Designing a minibinder for an Erysipelotrichales flavodoxin domain-containing protein

The target is a flavodoxin domain-containing protein from Erysipelotrichales.

Target sequence: MKIIVVYKSKTGFSEQYAKWIQTALNCDIIPLNQLKTLEGYDLVIYGAGLMAGKMNGLKDFKPYIQGQKTIIYATGAISKDATEIVDKIKNDNLSQFGKDVPFYYFEAGLDYDKLGFFSKKMLKMMYNSLKKKTDKTAEEIGMMEAIAHSHNYAKESDILPLIETVKQS

Starting binder: SKEEKKEIARKAKEAFDSILEKAEERAEKGEYDSETFAEMVLALALVFLISDLSEDKQEVKYYTYLFLDLVIN

Predicted complex (target, then binder):
């Protein structure tokens, strides 16, 4: 079975997961902007970051599929334990694929040194506004803590369910 | 009143959704300029307005996470 991982990554997290998957499966890997054809592949894994709940590059990737089995993963800043939000992300992004494409959500991180000027400004404004607010909810406290400093929640072991799905194809 | 707060929250969600649609278009074109920054400031204000006015805590959590994804990714 010939496998390829295709990724679109702005902050490097989707690329990191693609590299871990590529190593685990000993398969091909390519960024979406270099992809020319999926001819000759039996299974394609597409991974991308989220922007406001939408997977980057999904509309550009889908036309390459010519009957290959497809597995999708998304990376985002939202905790994988926020299952209702993760389920909504899945449904919103996979509606265009019809039936039962396997979907995986992987946690990314926040690295202030790698954020652009505008993103840094927005998070600082958000943090300062939350800090000033009295009577914060548990959600607001959690959010304030989540954006307070850089962190990396990417875990190589999180790919294992995806790897298992590939082995059972 | 409660009804006024609900209506304001509804309008804030509509405005936020419109900003997200524009942000998606700009990201596809690779455009990040002063207009994009102004829209992001507005989106942040709308998230706080939704947070203050909406009675649905899952909805508040959802819009907050959408904004974070917009800014970080």

Nothing here is measured in an experiment: the structures and the effects on binding are all computational predictions.

Step 1. Adding T64W to the binder is predicted to make binding much tighter. Position 64 sits on the binder's third helix, where threonine touches only the target's M143. Tryptophan keeps that contact and also reaches the target's M126, L130 and E140. The likely explanation is that its broad ring fills a mostly hydrophobic space that threonine is too small to occupy. Nearby, the binder's F48 trades its contact with target M126 for one with K133. The W64 design becomes the current lead.

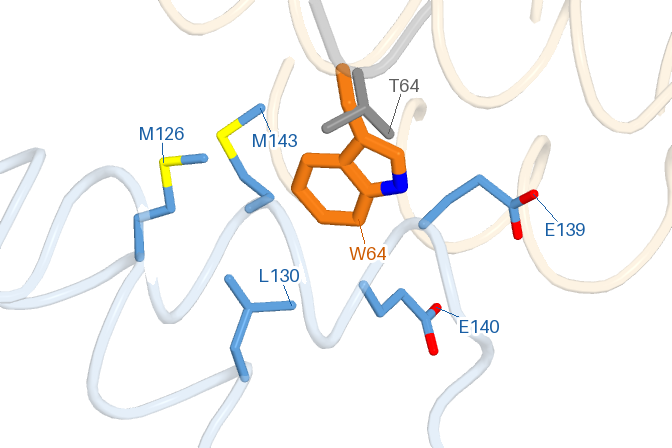
T64W, with the old side chain in gray, the new one in orange and target residues M126, L130, E139, E140 and M143 in blue. In every panel, a dashed line is a polar contact in that particular model; only those that persist from model to model count as bonds in the text.

Step 2. For W64R, the predicted change in binding is a large decrease. The variant cannot be placed on the target with confidence, so there are no new contacts to compare. Arginine is long, but it is also flexible and charged, and it probably makes a poor substitute for an aromatic ring among the target's M126, L130 and M143. The current lead keeps W64.

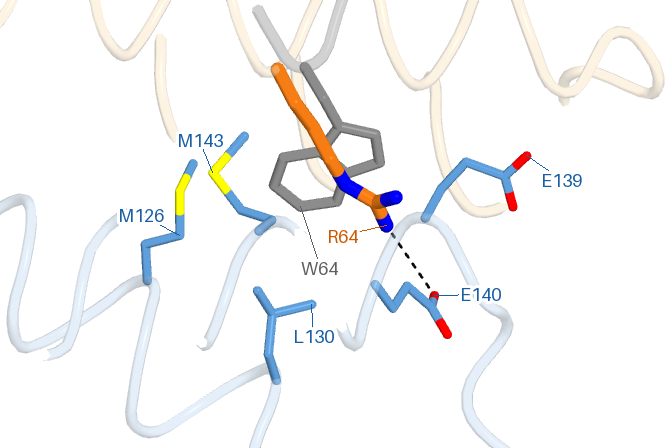
W64R, shown with target residues M126, L130, E139, E140 and M143.

Step 3. The binder with D69S is a stronger predicted hit than the current lead. On the third helix, D69 only grazes the target's L50, A52, G53 and A77, none of which offers a positive charge to pair with. Serine makes a hydrogen bond to the backbone of target A52. The gain may come from that bond, from no longer holding a carboxylate against an uncharged surface, or from both. S69 is carried forward.

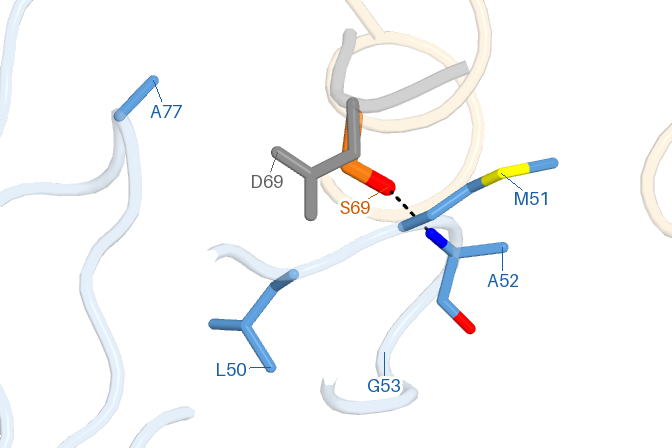
D69S beside target residues L50, M51, A52, G53 and A77.

Step 4. Think of D33F + K61I + N73H as a predicted downgrade to binding. Binder position 33 is in a loop and has no lasting contact with the target as either residue. On the third helix, I61 keeps the lysine's contact with target I85 and adds E139. At the binder's tip, H73 still touches target M51 but loses the asparagine's contact with K10, while binder L68 shifts from target M143 to A77. The loss cannot be assigned to any one edit, and all three are dropped.

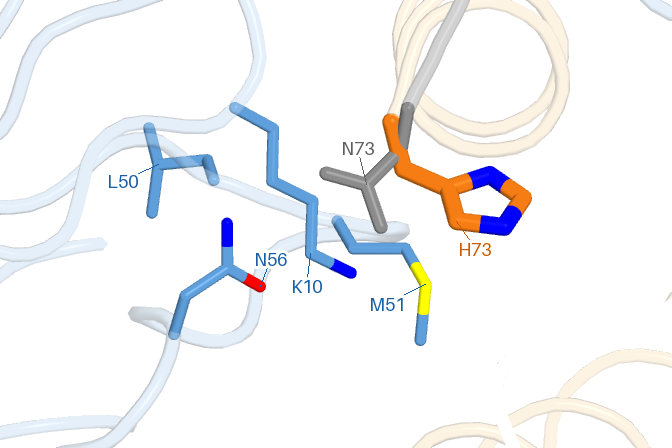
N73H with target residues K10, L50, M51 and N56.

Step 5. Adding W64R, this time to a binder that carries S69, is expected to make binding much weaker. Here the model does place the arginine, which forms a salt bridge with the target's E140 but also lies near the positive K133. The tryptophan's contacts with target M126, L130 and M143 are gone. A salt bridge at the edge of this patch apparently cannot make up for the lost hydrophobic packing, so W64 stays.

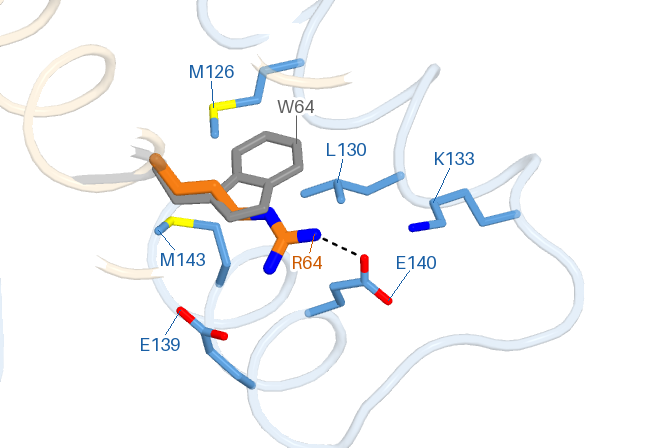
W64R among target residues M126, L130, K133, E139, E140 and M143.

Step 6. For E24R + Q58I + K61R, the computed change in binding is an increase. On the binder's first helix, E24 touches target M51 and forms a salt bridge with K54. R24 gives up that pairing, but lies against A52 and K54 and donates a hydrogen bond to the A52 backbone. On the third helix, I58 and R61 touch the same target residues as their predecessors, E84 and I85 respectively. Binder S34 also picks up target F118, and N73 gains a hydrogen bond to the backbone of target L50. The contacts change most at position 24, but the improvement belongs to the set, and all three edits join the current lead.

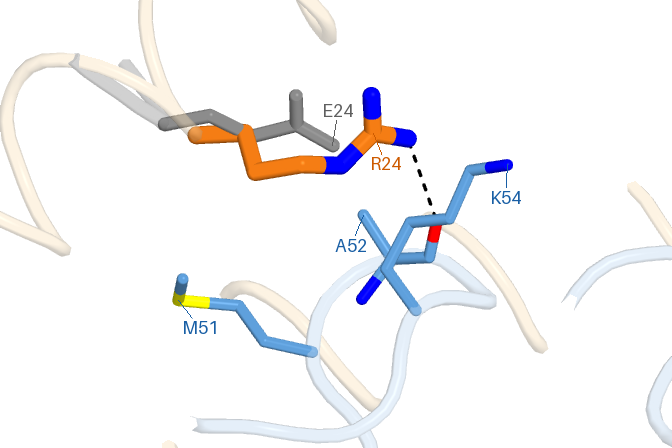
E24R next to target residues M51, A52 and K54.

Step 7. The binder with K57L + I58H + S69V is predicted to be a comparable hit to the current lead. Along the third helix, L57 loses the lysine's contact with target E139, and H58 loses the isoleucine's contact with E84. V69 cannot make the serine's hydrogen bond and instead nestles against target A52 and I78. Elsewhere, binder R24 gains a salt bridge with target D92 while coming close to the positive K88, and binder R61, Y62 and L66 each lose a contact. Gains and losses may cancel, and the result hints that position 69 can manage without a hydrogen bond if it stays small and uncharged. None of the edits is kept.

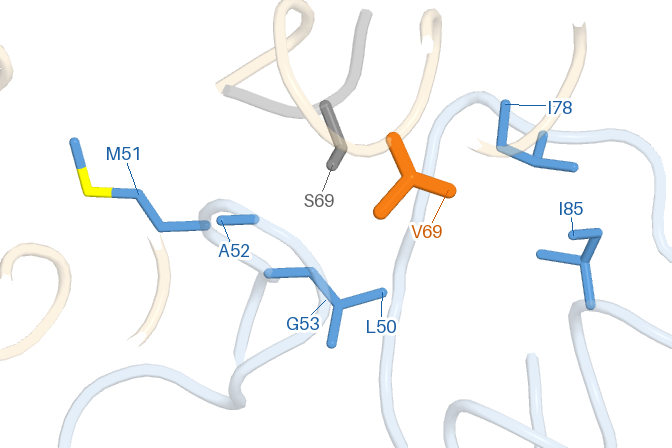
S69V with target residues L50, M51, A52, G53, I78 and I85.

Step 8. Think of N73M as a major downgrade to predicted binding. In the current lead, the binder's final residue rests on target M51 and makes hydrogen bonds to N56 and the backbone of L50. Methionine has no amide to do this, and it settles in a different spot, against the target's F13, G49, G76 and A108. Binder V71 also stops packing against target S119. One reading is that asparagine helps seat the end of the binder, and a longer, greasy side chain pulls it out of place. N73 is retained.

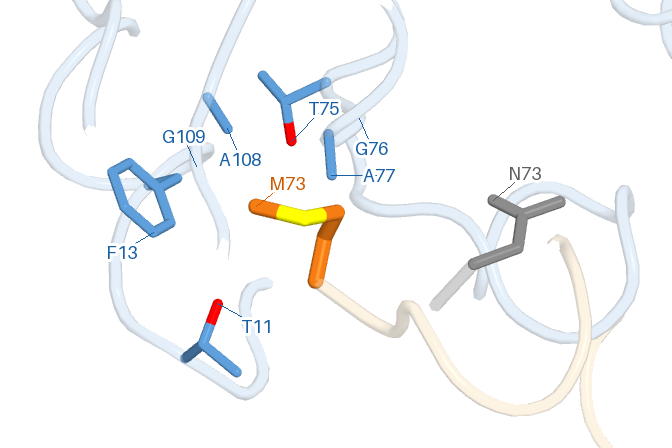
N73M, with the old binder laid onto the new pose and target residues T11, F13, T75, G76, A77, A108 and G109 drawn.

Step 9. Adding F67A to the binder should, by prediction, make binding weaker. F67 projects from the third helix onto the target's M122 and M126, and alanine is too short to stay in touch with either. Binder S34 loses its contact with target F118 as well. Aromatic rings pack well against methionine, so this edit probably leaves useful hydrophobic surface uncovered. The current lead keeps F67.

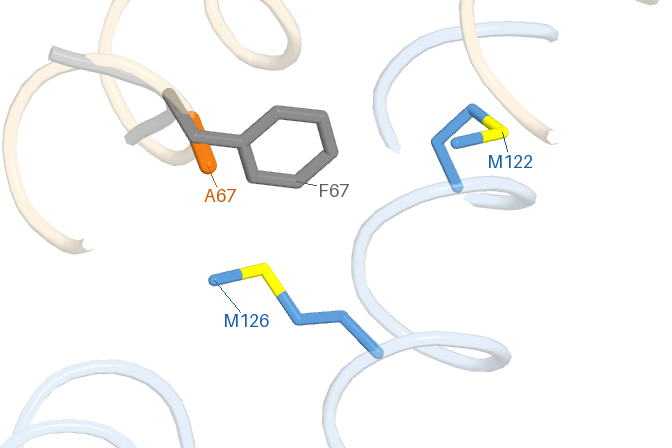
F67A opposite target residues M122 and M126.

Step 10. For L20A, the predicted change in binding is essentially none. L20, on the binder's first helix, touches only the target's A52, and alanine just brushes it. This small contact seems to contribute little, a reminder that a hydrophobic residue can be in the interface without carrying it. With nothing gained, L20 stays.

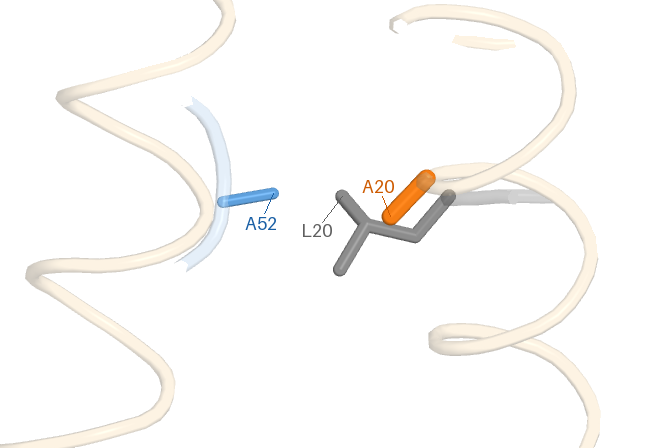
L20A facing target residue A52.

Step 11. The binder with R24P is a far weaker predicted hit than the current lead. R24 lies against the target's A52 and K54 and bonds to the A52 backbone, whereas the proline variant has no reliable modelled position on the target. Proline cannot make that bond, and it lacks the backbone NH that a helix needs. The damage may therefore reflect a distorted first helix as much as the loss of arginine. The edit is discarded.

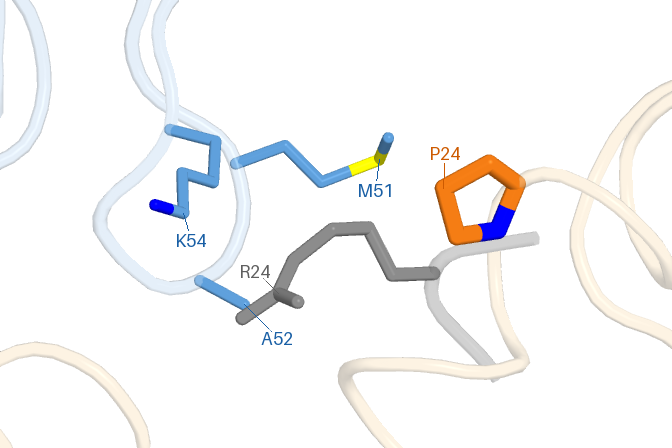
R24P, with the variant laid onto the earlier design's pose beside target residues M51, A52 and K54.

Step 12. Think of S51N as a steep downgrade to computed binding. S51, on the binder's second helix, sits against the target's E140 and makes a hydrogen bond to it. With asparagine, the model finds no convincing way to dock the binder. Asparagine can form hydrogen bonds too, so the trouble may be its extra bulk or different geometry in a snug spot, though there are no new contacts to confirm this. S51 remains.

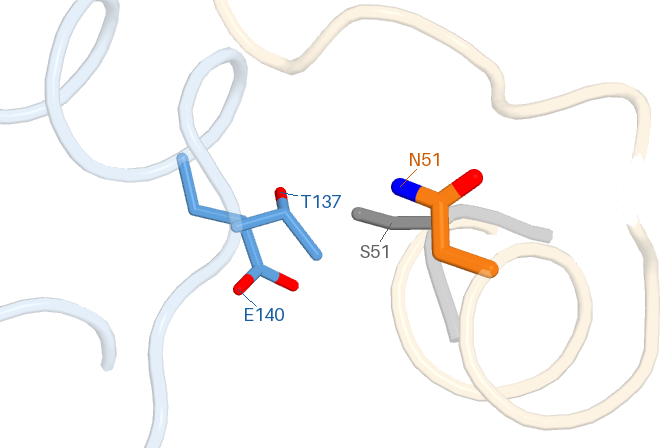
S51N, with the variant laid onto the earlier design's pose near target residues T137 and E140.

Step 13. Adding A27L + Y32K + F37A to the binder is predicted to make binding tighter. On the first helix, L27 keeps the alanine's contact with target M51 and extends to F118. In the following loop, K32 touches F118 just as the tyrosine does. On the second helix, A37 also holds on to F118 but gives up the phenylalanine's contacts with target K121, M122 and M125. Binder T36 and M40 now reach F118 too, although S34 leaves it. Binder F67 and V71 lose packing against target M122 and S119 respectively, and R24 comes close to the like charge of target K54. Plausibly, removing a bulky ring lets the binder close around F118 while leucine covers another side, but the edits are not tested separately. All three enter the current lead.

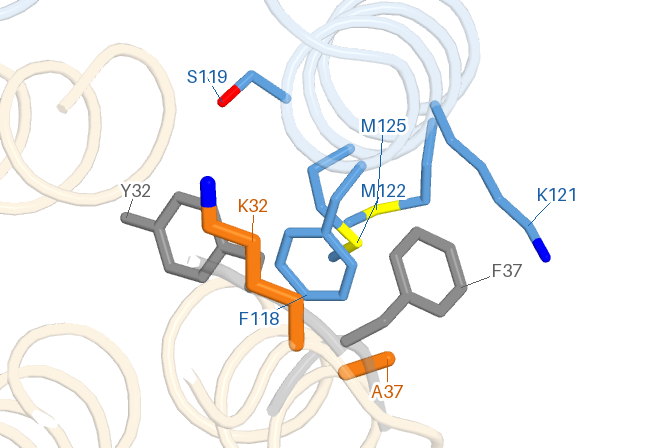
F37A and Y32K with target residues F118, S119, K121, M122 and M125.

Step 14. For L44H + I58R + L66E, the modelled change in binding is a large decrease. H44, on the second helix, touches the same target residues as leucine, M125 and M126. On the third helix, E66 still meets target A52, while R58 keeps little of the isoleucine's contact with E84 and I85. Binder L27 loses target F118, and binder S51 loses its hydrogen bond to T137 and its packing against E140. Each edit replaces a hydrophobic side chain with a polar or charged one, so the cost of shielding those groups from water is a likely cause, even where contacts persist. Which matters most is unclear, and none is kept.

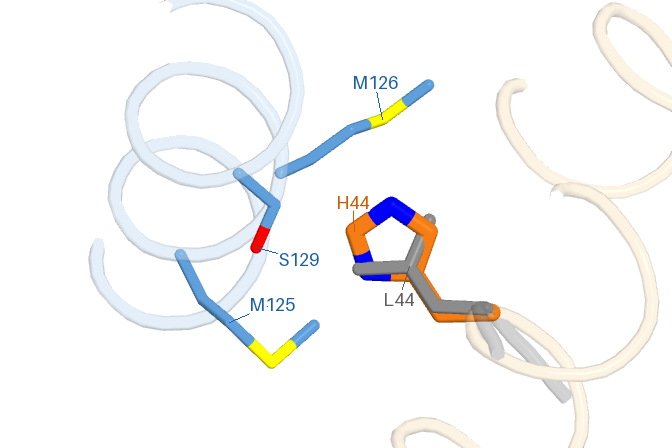
L44H against target residues M125, M126 and S129.

Step 15. The binder with R61K comes out as a comparable predicted hit to the current lead. Both side chains reach from the third helix to the target's I85, presumably using their hydrocarbon stems. Because this edit reverses K61R alone, it suggests that the gain in step 6 owes more to E24R, Q58I or both. R61 stays.

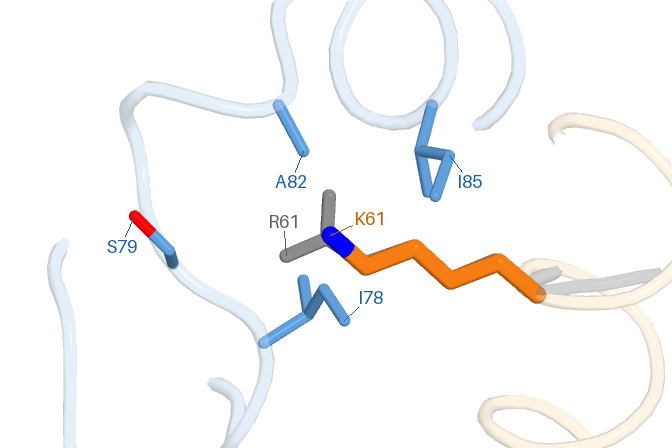
R61K with target residues I78, S79, A82 and I85.

The best design overall is the one from step 13, which differs from the start by E24R + A27L + Y32K + F37A + Q58I + K61R + T64W + D69S. It is predicted to bind far better than the starting binder, and its interface is modelled with confidence.

Final binder: SKEEKKEIARKAKEAFDSILEKARERLEKGEKDSETAAEMVLALALVFLISDLSEDKIEVRYYWYLFLSLVIN

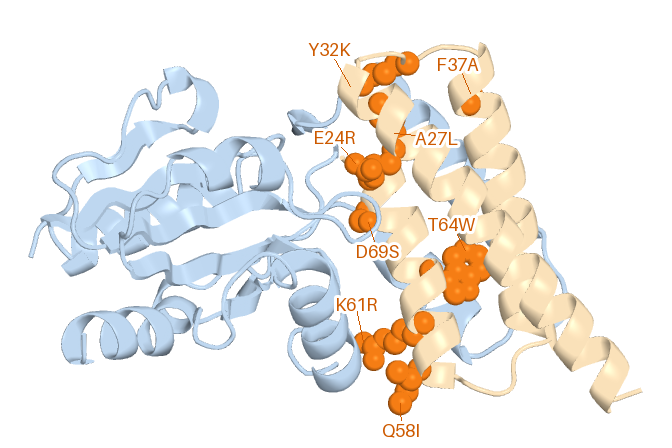
The whole final complex, with the target in pale blue, the binder in pale orange and the side chains that differ from the start as orange spheres.

Against this target, the predictions favor hydrophobic coverage of the methionine-rich surface around M122, M126, L130 and M143. The clearest supports are tryptophan at binder position 64 and phenylalanine at 67, with L44, F48, L68, V71 and I72 packing around them. At the target's F118, the favored arrangement combines binder L27, K32 and A37, though the evidence covers them only as a group.

The polar contacts seem to call for a close fit. The predictions favor serine at binder position 51, facing target T137 and E140, and asparagine at 73, beside target M51. Near the target's A52, they favor a small uncharged residue at binder position 69, with serine the best supported. Arginine at 24 and isoleucine at 58 are favored as part of a set, while position 20 tolerates alanine and position 61 takes lysine or arginine.

The predictions argue against arginine or threonine at binder position 64, alanine at 67, aspartate at 69, asparagine at 51, methionine at 73 and proline at 24. They also disfavor making positions 44, 58 and 66 polar or charged all at once.